# Designing a nanobody against a 2Fe-2S protein

The nanobody covers a surface of acidic and hydrophobic side chains, set on helices and neighbouring cysteine-rich loops. This surface belongs to a 2Fe-2S iron-sulfur cluster binding domain-containing protein from Pseudomonadota. All structures and outcomes here are computed predictions, not experimental results.

Target: MPKLVVTNREGETSEIDVENGLTVMEAIRDNGFDELLALCGGCCSCATCHIYVDGSETAGMSEMSEDEDDLLESSDHRKETSRLSCQVPLTPELDGLKVTIAPED

Starting nanobody: QVQLVESGGGLVQAGGTLKLSCAASGSLSHVLIEAWYRQAPGKQRELVASIILGIRRKYADSVKGRFTISKDNAENTLYLRMNSLKPEDTAVYYCKALLLERFRLQWYWGQGTQVTVSS

In silico complex, binder last:
Amino acid sequence: MPKLVVTNREGETSEIDVENGLTVMEAIRDNGFDELLALCGGCCSCATCHIYVDGSETAGMSEMSEDEDDLLESSDHRKETSRLSCQVPLTPELDGLKVTIAPED
Amino acid sequence: QVQLVESGGGLVQAGGTLKLSCAASGSLSHVLIEAWYRQAPGKQRELVASIILGIRRKYADSVKGRFTISKDNAENTLYLRMNSLKPEDTAVYYCKALLLERFRLQWYWGQGTQVTVSS
Repeated sequence: MPKLVVTNREGETSEIDVENGLTVMEAIRDNGFDELLALCGGCCSCATCHIYVDGSETAGMSEMSEDEDDLLESSDHRKETSRLSCQVPLTPELDGLKVTIAPED
Repeated sequence: QVQLVESGGGLVQAGGTLKLSCAASGSLSHVLIEAWYRQAPGKQRELVASIILGIRRKYADSVKGRFTISKDNAENTLYLRMNSLKPEDTAVYYCKALLLERFRLQWYWGQGTQVTVSS
């Protein structure tokens, strides 16, 4: 099973074993990371879980759609590494993917 | 589950004005993007105008300054006001809503309304 490394807003890092085909958002949700869900209480970019992806291991990552780009553009915290976690499926090529939960807008 | 129904299409002379409506049925919670697209015969569907997160408005270059997107939250209805219509605006116009439902992005499309601009 691929591993996902998640750093929360307090800087705490957790490692999650994930079934292939789940998105980063689904993996976080299924492993009880309530801070993500609580931060997405409305219709904003954080509702889809804005994350930063460590760019060193991005081969095979899904392409960003125009909708994802438009949503991220609305965030004050957008970086070059920004993605919406619901738009990143975990594949074997992404084993050990490191993500950081972006600040609240 | 959400259903989108467009109305207001029809035949109009060049230079004319038309207002399209997109009424949503069902509960619209967590709406992220609301948009109008169009598809002319033999062409790919293209974005006309959108509202992103209720704040940012985006227009295709071909309609900028002529078309206005707006939302009436009380009536749960998206509008497209089309001024100075041209024959090249002839197309089927579609309403689109992107929602966050149970932590997944869900896209809903209307059935479309025909707009025909005669010279």

Residues are numbered sequentially along each chain, not by an antibody scheme. Each candidate mutates the best nanobody so far, called the reference, and is compared with it.

1. What do R102E and R104N in CDR3 do? Prediction: the modelled interface improves. Binder position 102 only grazes target Arg29 either way, though glutamate may suit that positive neighbour better. Asn104 trades arginine's salt bridge with target Glu26 for glancing contact with Cys86 and Gln87. Binder His30 and Ile52 also lose contact with target Cys43 and Leu71, respectively. The contacts do not readily explain the gain, but both mutations enter the reference.

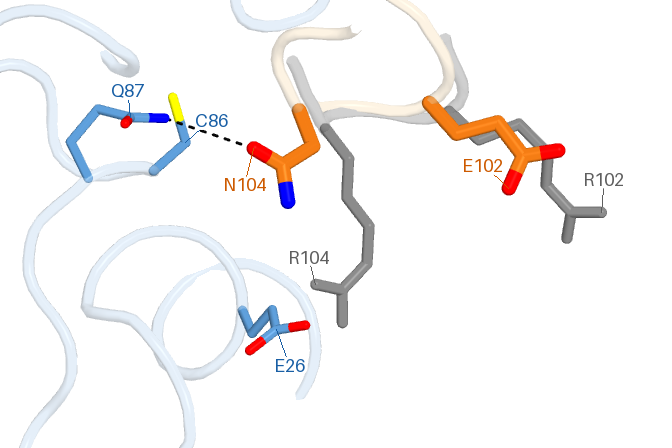
R104N and R102E with target Glu26, Cys86 and Gln87; close-ups show old side chains in gray, new ones in orange and target residues in blue. These views use one predicted model apiece and draw its polar contacts as dashes; the text counts only contacts that most of the models share.

2. How do three phenylalanines, I33F, L98F and L105F, fare? Prediction: the candidate ranks far worse. In the reference, these aliphatic side chains cover target Asp67, Leu71, Cys86 and Gln87. The mutant cannot be placed reliably, so crowding by the rings is only a guess.

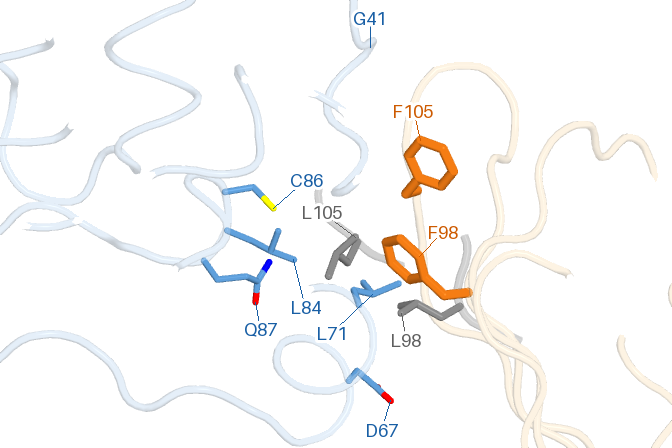
L98F and L105F overlaid on the reference pose, near target Asp67, Leu71, Cys86 and Gln87.

3. What about L32F with F103L? Prediction: the modelled interface deteriorates sharply. Leu32 in CDR1 normally rests on target Leu71, and Phe103 in CDR3 lies against target Met25 and Arg29. Both hydrophobic contacts change shape at once, and no dependable pose emerges to show which matters more.

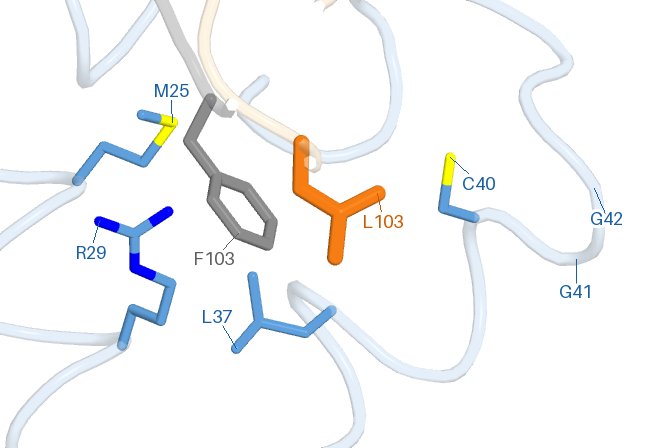
F103L beside target Met25, Arg29 and Leu37.

4. And if F103L comes with I33H instead? Prediction: this pair is expected to be strongly deleterious. Histidine puts a polar ring where CDR1 meets target Asp67 and Leu71, while leucine removes the ring beside target Met25. The pose is uncertain. F103L now features in two setbacks, but never alone.

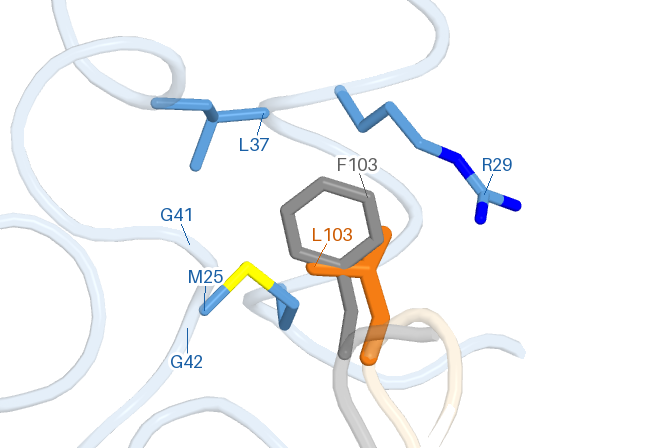
F103L superimposed on the reference pose, with target Met25, Arg29 and Leu37.

5. What follows from I33L and I52E? Prediction: a much worse ranking. Ile52 in CDR2 sits against target Asp70, so a glutamate there plausibly meets repulsion. Leu33 also changes the branching next to target Leu71. Without a trustworthy complex, neither explanation can be checked.

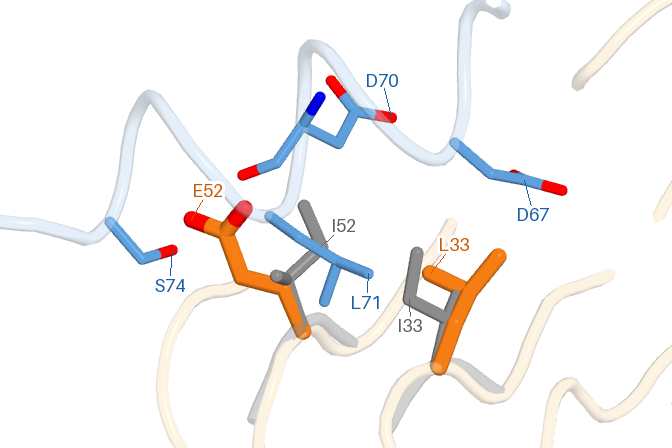
I52E and I33L laid onto the reference pose, near target Asp67, Asp70 and Leu71.

6. How does CDR3 respond to L100F, F103Y and L105M? Prediction: together they are expected to strengthen binding. Where binder Leu100 reaches only target Cys43, Phe100 adds Met25, Gly42 and Cys49. Tyr103 preserves the packing against target Met25 and Arg29. Flexible Met105 keeps target Cys86 and Gln87 and adds Leu71 and Leu84. Broader hydrophobic coverage is the likely benefit, and all three mutations carry forward.

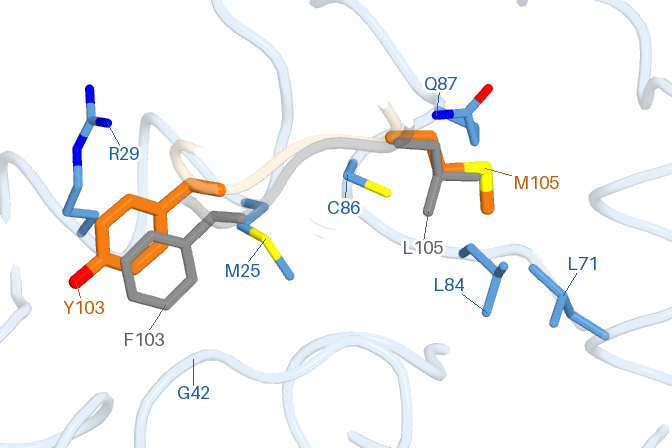
L105M and F103Y among target Met25, Arg29, Leu71, Leu84, Cys86 and Gln87.

7. What happens with R56H and F100I? Prediction: the modelled interface deteriorates greatly. Arg56 in CDR2 forms a salt bridge with target Asp70, hydrogen-bonds to its backbone and leans on Glu73; the shorter histidine holds none of these. Ile100 gives up the ring's packing and merely brushes target Cys46 and Ala47. A hydrogen bond that the reference makes from binder Asn104 to target Gln87 also disappears.

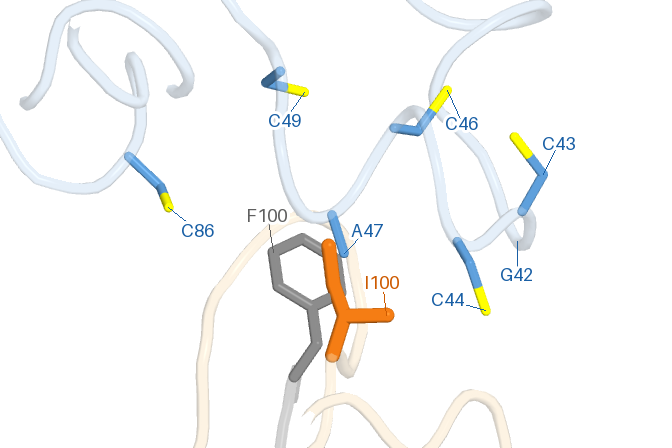
F100I near target Cys43, Cys46, Ala47 and Cys49.

8. Where do K96T and Y103F leave the design? Prediction: it ranks worse. Short, uncharged Thr96 loses CDR3's salt bridge to target Asp67, whereas Phe103 keeps tyrosine's partners, target Met25 and Arg29. Elsewhere, binder Ile52 and Trp107 gain contact with target Leu71 and Asp67, respectively, and Met105 leaves target Leu84. The lost charge pair seems the likelier cause, though it is not tested alone.

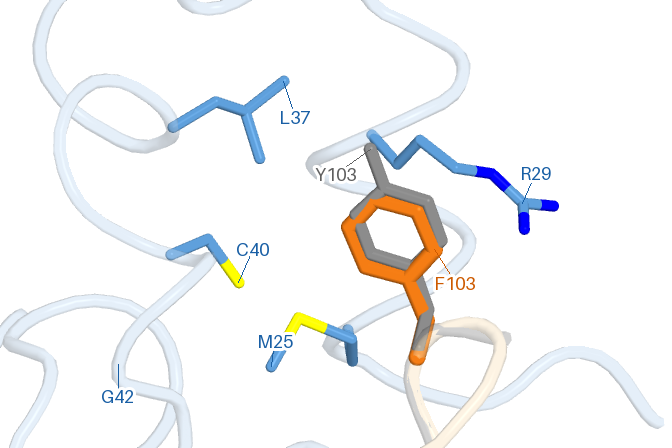
Y103F beside target Met25 and Arg29.

9. What is the effect of I33L, L98I and F100I? Prediction: they are expected to impair binding severely. Positions 33 and 98 keep their size but change branching beside target Asp67, and position 100 loses its ring against target Met25 and the cysteine-rich loop. No reliable pose results, which suggests that shape matters as well as hydrophobicity.

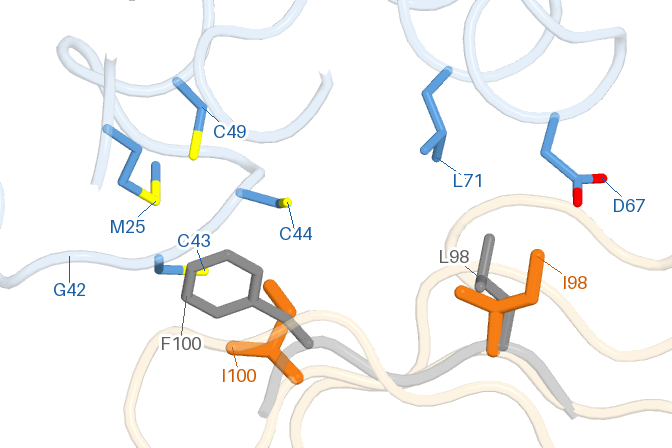
F100I and L98I overlaid on the reference pose, with target Met25, Cys43, Asp67 and Leu71.

10. How do K58R and Y103V compare with the reference? Prediction: the pair ranks worse. Arg58 in CDR2 retains lysine's salt bridge to target Asp70 and adds packing there. Val103 still touches target Arg29 but exchanges Met25 for Glu26. Since the charge pair survives, suspicion falls on the missing aromatic ring.

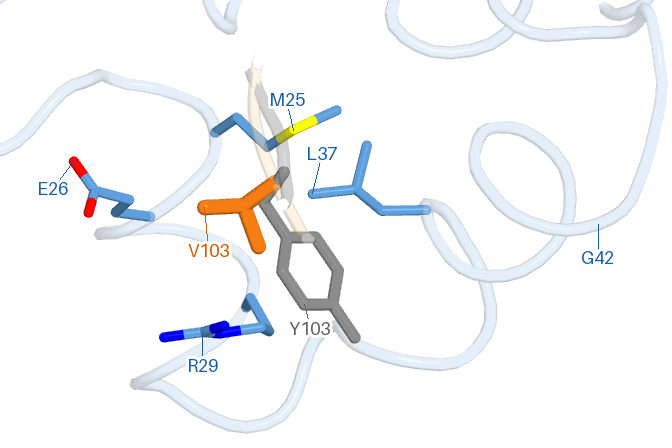
Y103V with target Met25, Glu26 and Arg29.

11. What comes of L28M and W107E? Prediction: they are expected to improve binding. Position 28 in CDR1 has no lasting target contact before or after, and neither does Trp107 in this reference's CDR3. Glu107 brings a negative charge close to target Asp67, which is normally unfavorable. Binder Ile52 regains target Leu71, but the contacts leave the result largely unexplained. Both mutations join the reference.

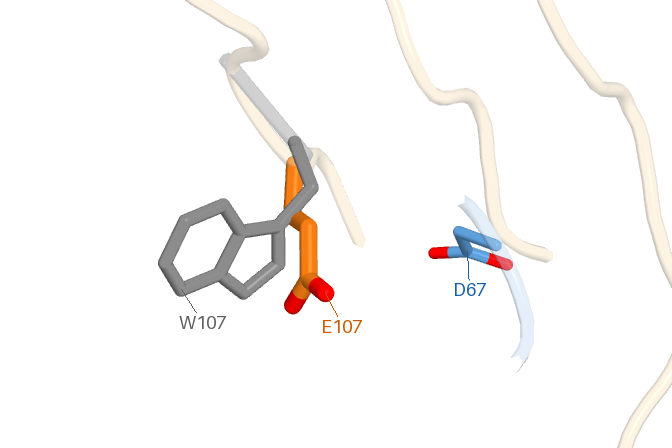
W107E next to target Asp67.

12. What if L32F, I52T and R56Q are combined? Prediction: modelled binding weakens drastically. The original residues together hold the target helix at Asp70, Leu71 and Glu73. Glutamine cannot form arginine's salt bridge, threonine offers less hydrophobic surface, and phenylalanine adds bulk. Any of these could contribute, as the mutant's placement is unresolved.

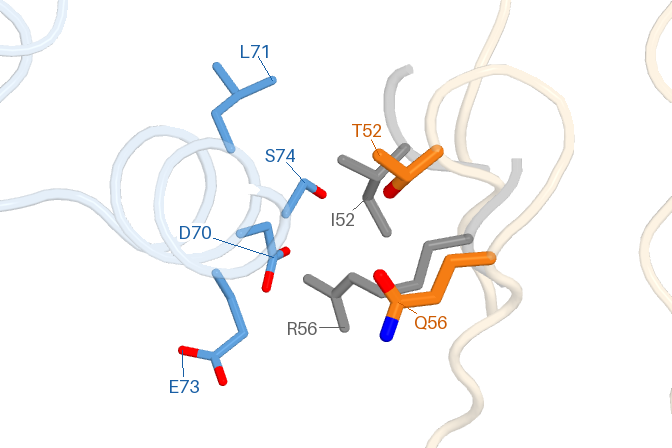
R56Q and I52T superimposed on the reference pose, near target Asp70, Leu71 and Glu73.

13. How do two arginines, I33R and N104R, perform? Prediction: the modelled interface deteriorates. Arg33 forms salt bridges with target Asp67 and Asp70 but leaves Leu71. Arg104 swaps the hydrogen bond to target Gln87 for a salt bridge with Glu26, and binder Tyr37 gains a hydrogen bond to target Glu66. The new charge pairs may not repay the lost contacts and the cost of shedding water.

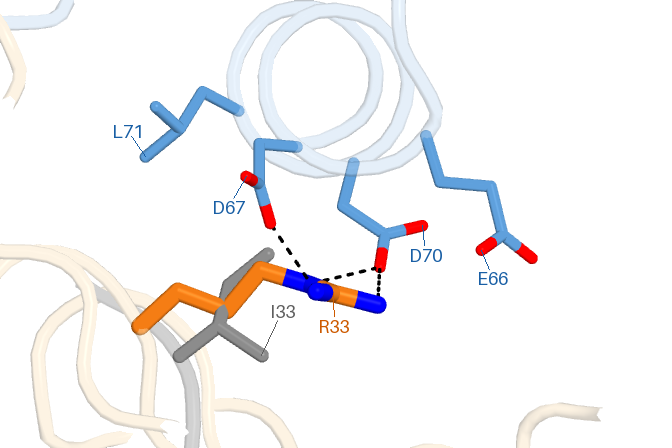
I33R among target Glu66, Asp67, Asp70 and Leu71.

14. And I33K together with R57I? Prediction: the pair is about neutral, so the reference stands. Lys33 replaces isoleucine's packing with salt bridges to target Glu66, Asp67 and Asp70, and binder Tyr37 again hydrogen-bonds to Glu66. Position 57 in CDR2 makes no sustained target contact in either form. Charge pairing may roughly offset the lost packing here.

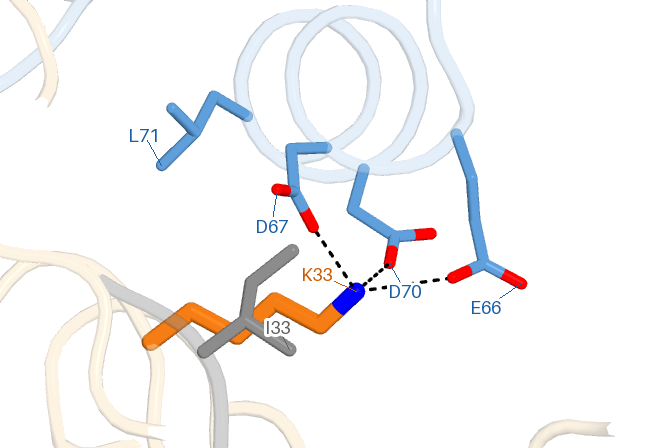
I33K with target Glu66, Asp67, Asp70 and Leu71.

15. What do I52W and F100G bring? Prediction: the candidate ranks far below the reference. Tryptophan may be too large for isoleucine's place against target Asp70 and Leu71. Glycine removes the ring, which in this reference rests on target Met25, and may loosen CDR3. No credible pose is available to confirm either idea.

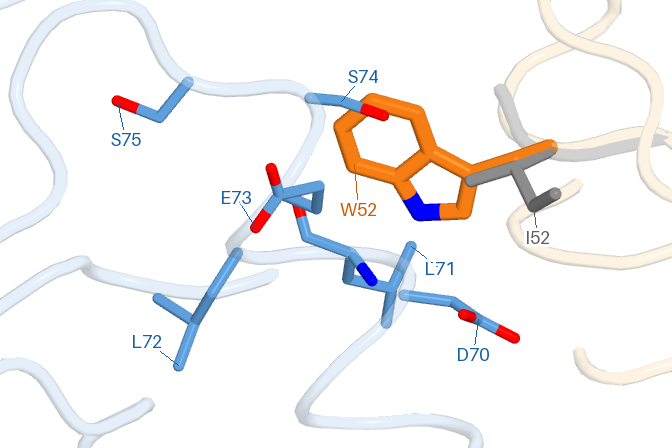
I52W laid onto the reference pose, beside target Asp70, Leu71 and Ser74.

16. How does L98F with Y103D turn out? Prediction: the combination is computed to be highly deleterious. Phe98 keeps target Asp67 and adds Leu71, while Asp103 still touches target Met25 and forms a salt bridge with Arg29. These contacts look favorable and do not account for the drop. One possibility is that a carboxylate is a poor substitute for a ring beside methionine.

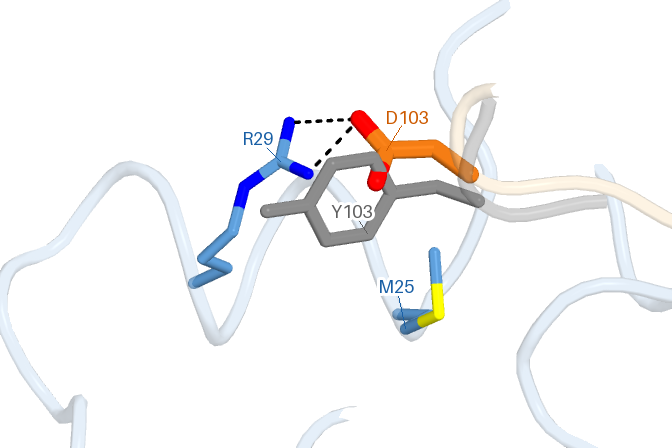
Y103D next to target Met25 and Arg29.

17. What results from L32P, L53I and Y103V? Prediction: modelled binding is greatly impaired. Leu32 in CDR1 and Leu53 in CDR2 both lean on target Leu71 in the reference. Proline restricts the backbone, isoleucine shifts the branching, and valine removes the ring facing target Met25. The nanobody finds no convincing placement, and the effects cannot be separated.

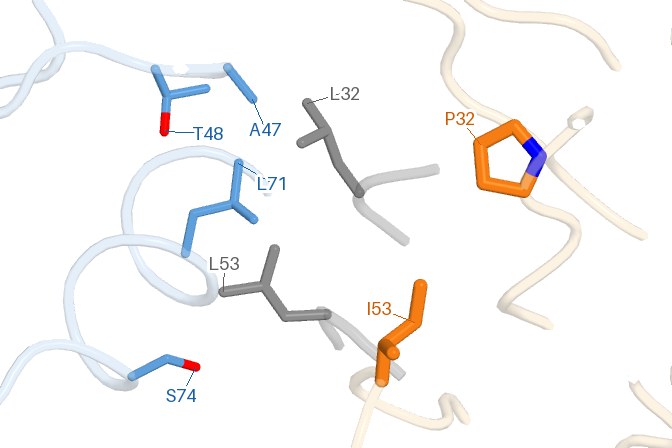
L53I and L32P overlaid on the reference pose, near target Ala47, Leu71 and Ser74.

The best design overall is candidate 11, carrying L28M, L100F, R102E, F103Y, R104N, L105M and W107E. It ranks far better than the start, and its interface is predicted with moderate confidence.

Final nanobody: QVQLVESGGGLVQAGGTLKLSCAASGSMSHVLIEAWYRQAPGKQRELVASIILGIRRKYADSVKGRFTISKDNAENTLYLRMNSLKPEDTAVYYCKALLFEEYNMQEYWGQGTQVTVSS

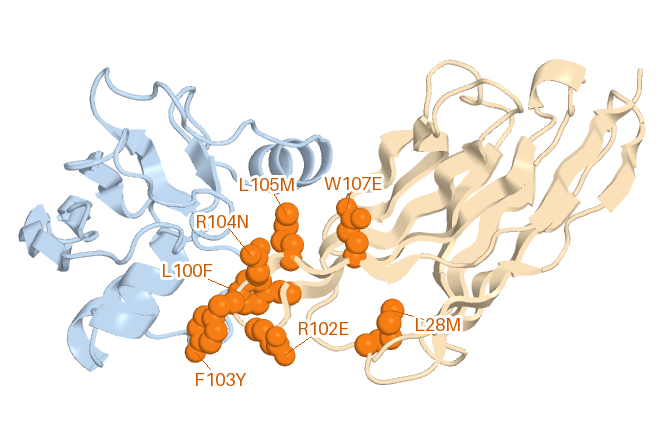
The whole final complex, with the target in pale blue, the binder in pale orange and side chains that differ from the start as orange spheres.

The predictions favor a binder that surrounds target Leu71 with aliphatic side chains: Leu32, Ile33, Ile52 and Leu53, with Leu98 on nearby target Asp67. Position 33 also appears to tolerate lysine. Positive residues meet the adjacent acids, with binder Arg56 and Lys58 on target Asp70 and binder Lys96 on target Asp67. In CDR3, the preferred arrangement has aromatic rings at 100 and 103 against target Met25, the latter also on Arg29, plus polar Asn104 and flexible Met105 at target Gln87.

The predictions disfavor candidates that remove those rings or the positive charges at 56 and 96, or that put aromatic rings at 32, 33, 52 or 98. Extra salt bridges are no guarantee of a better ranking. Because every candidate combines mutations, each preference for a single position remains an inference.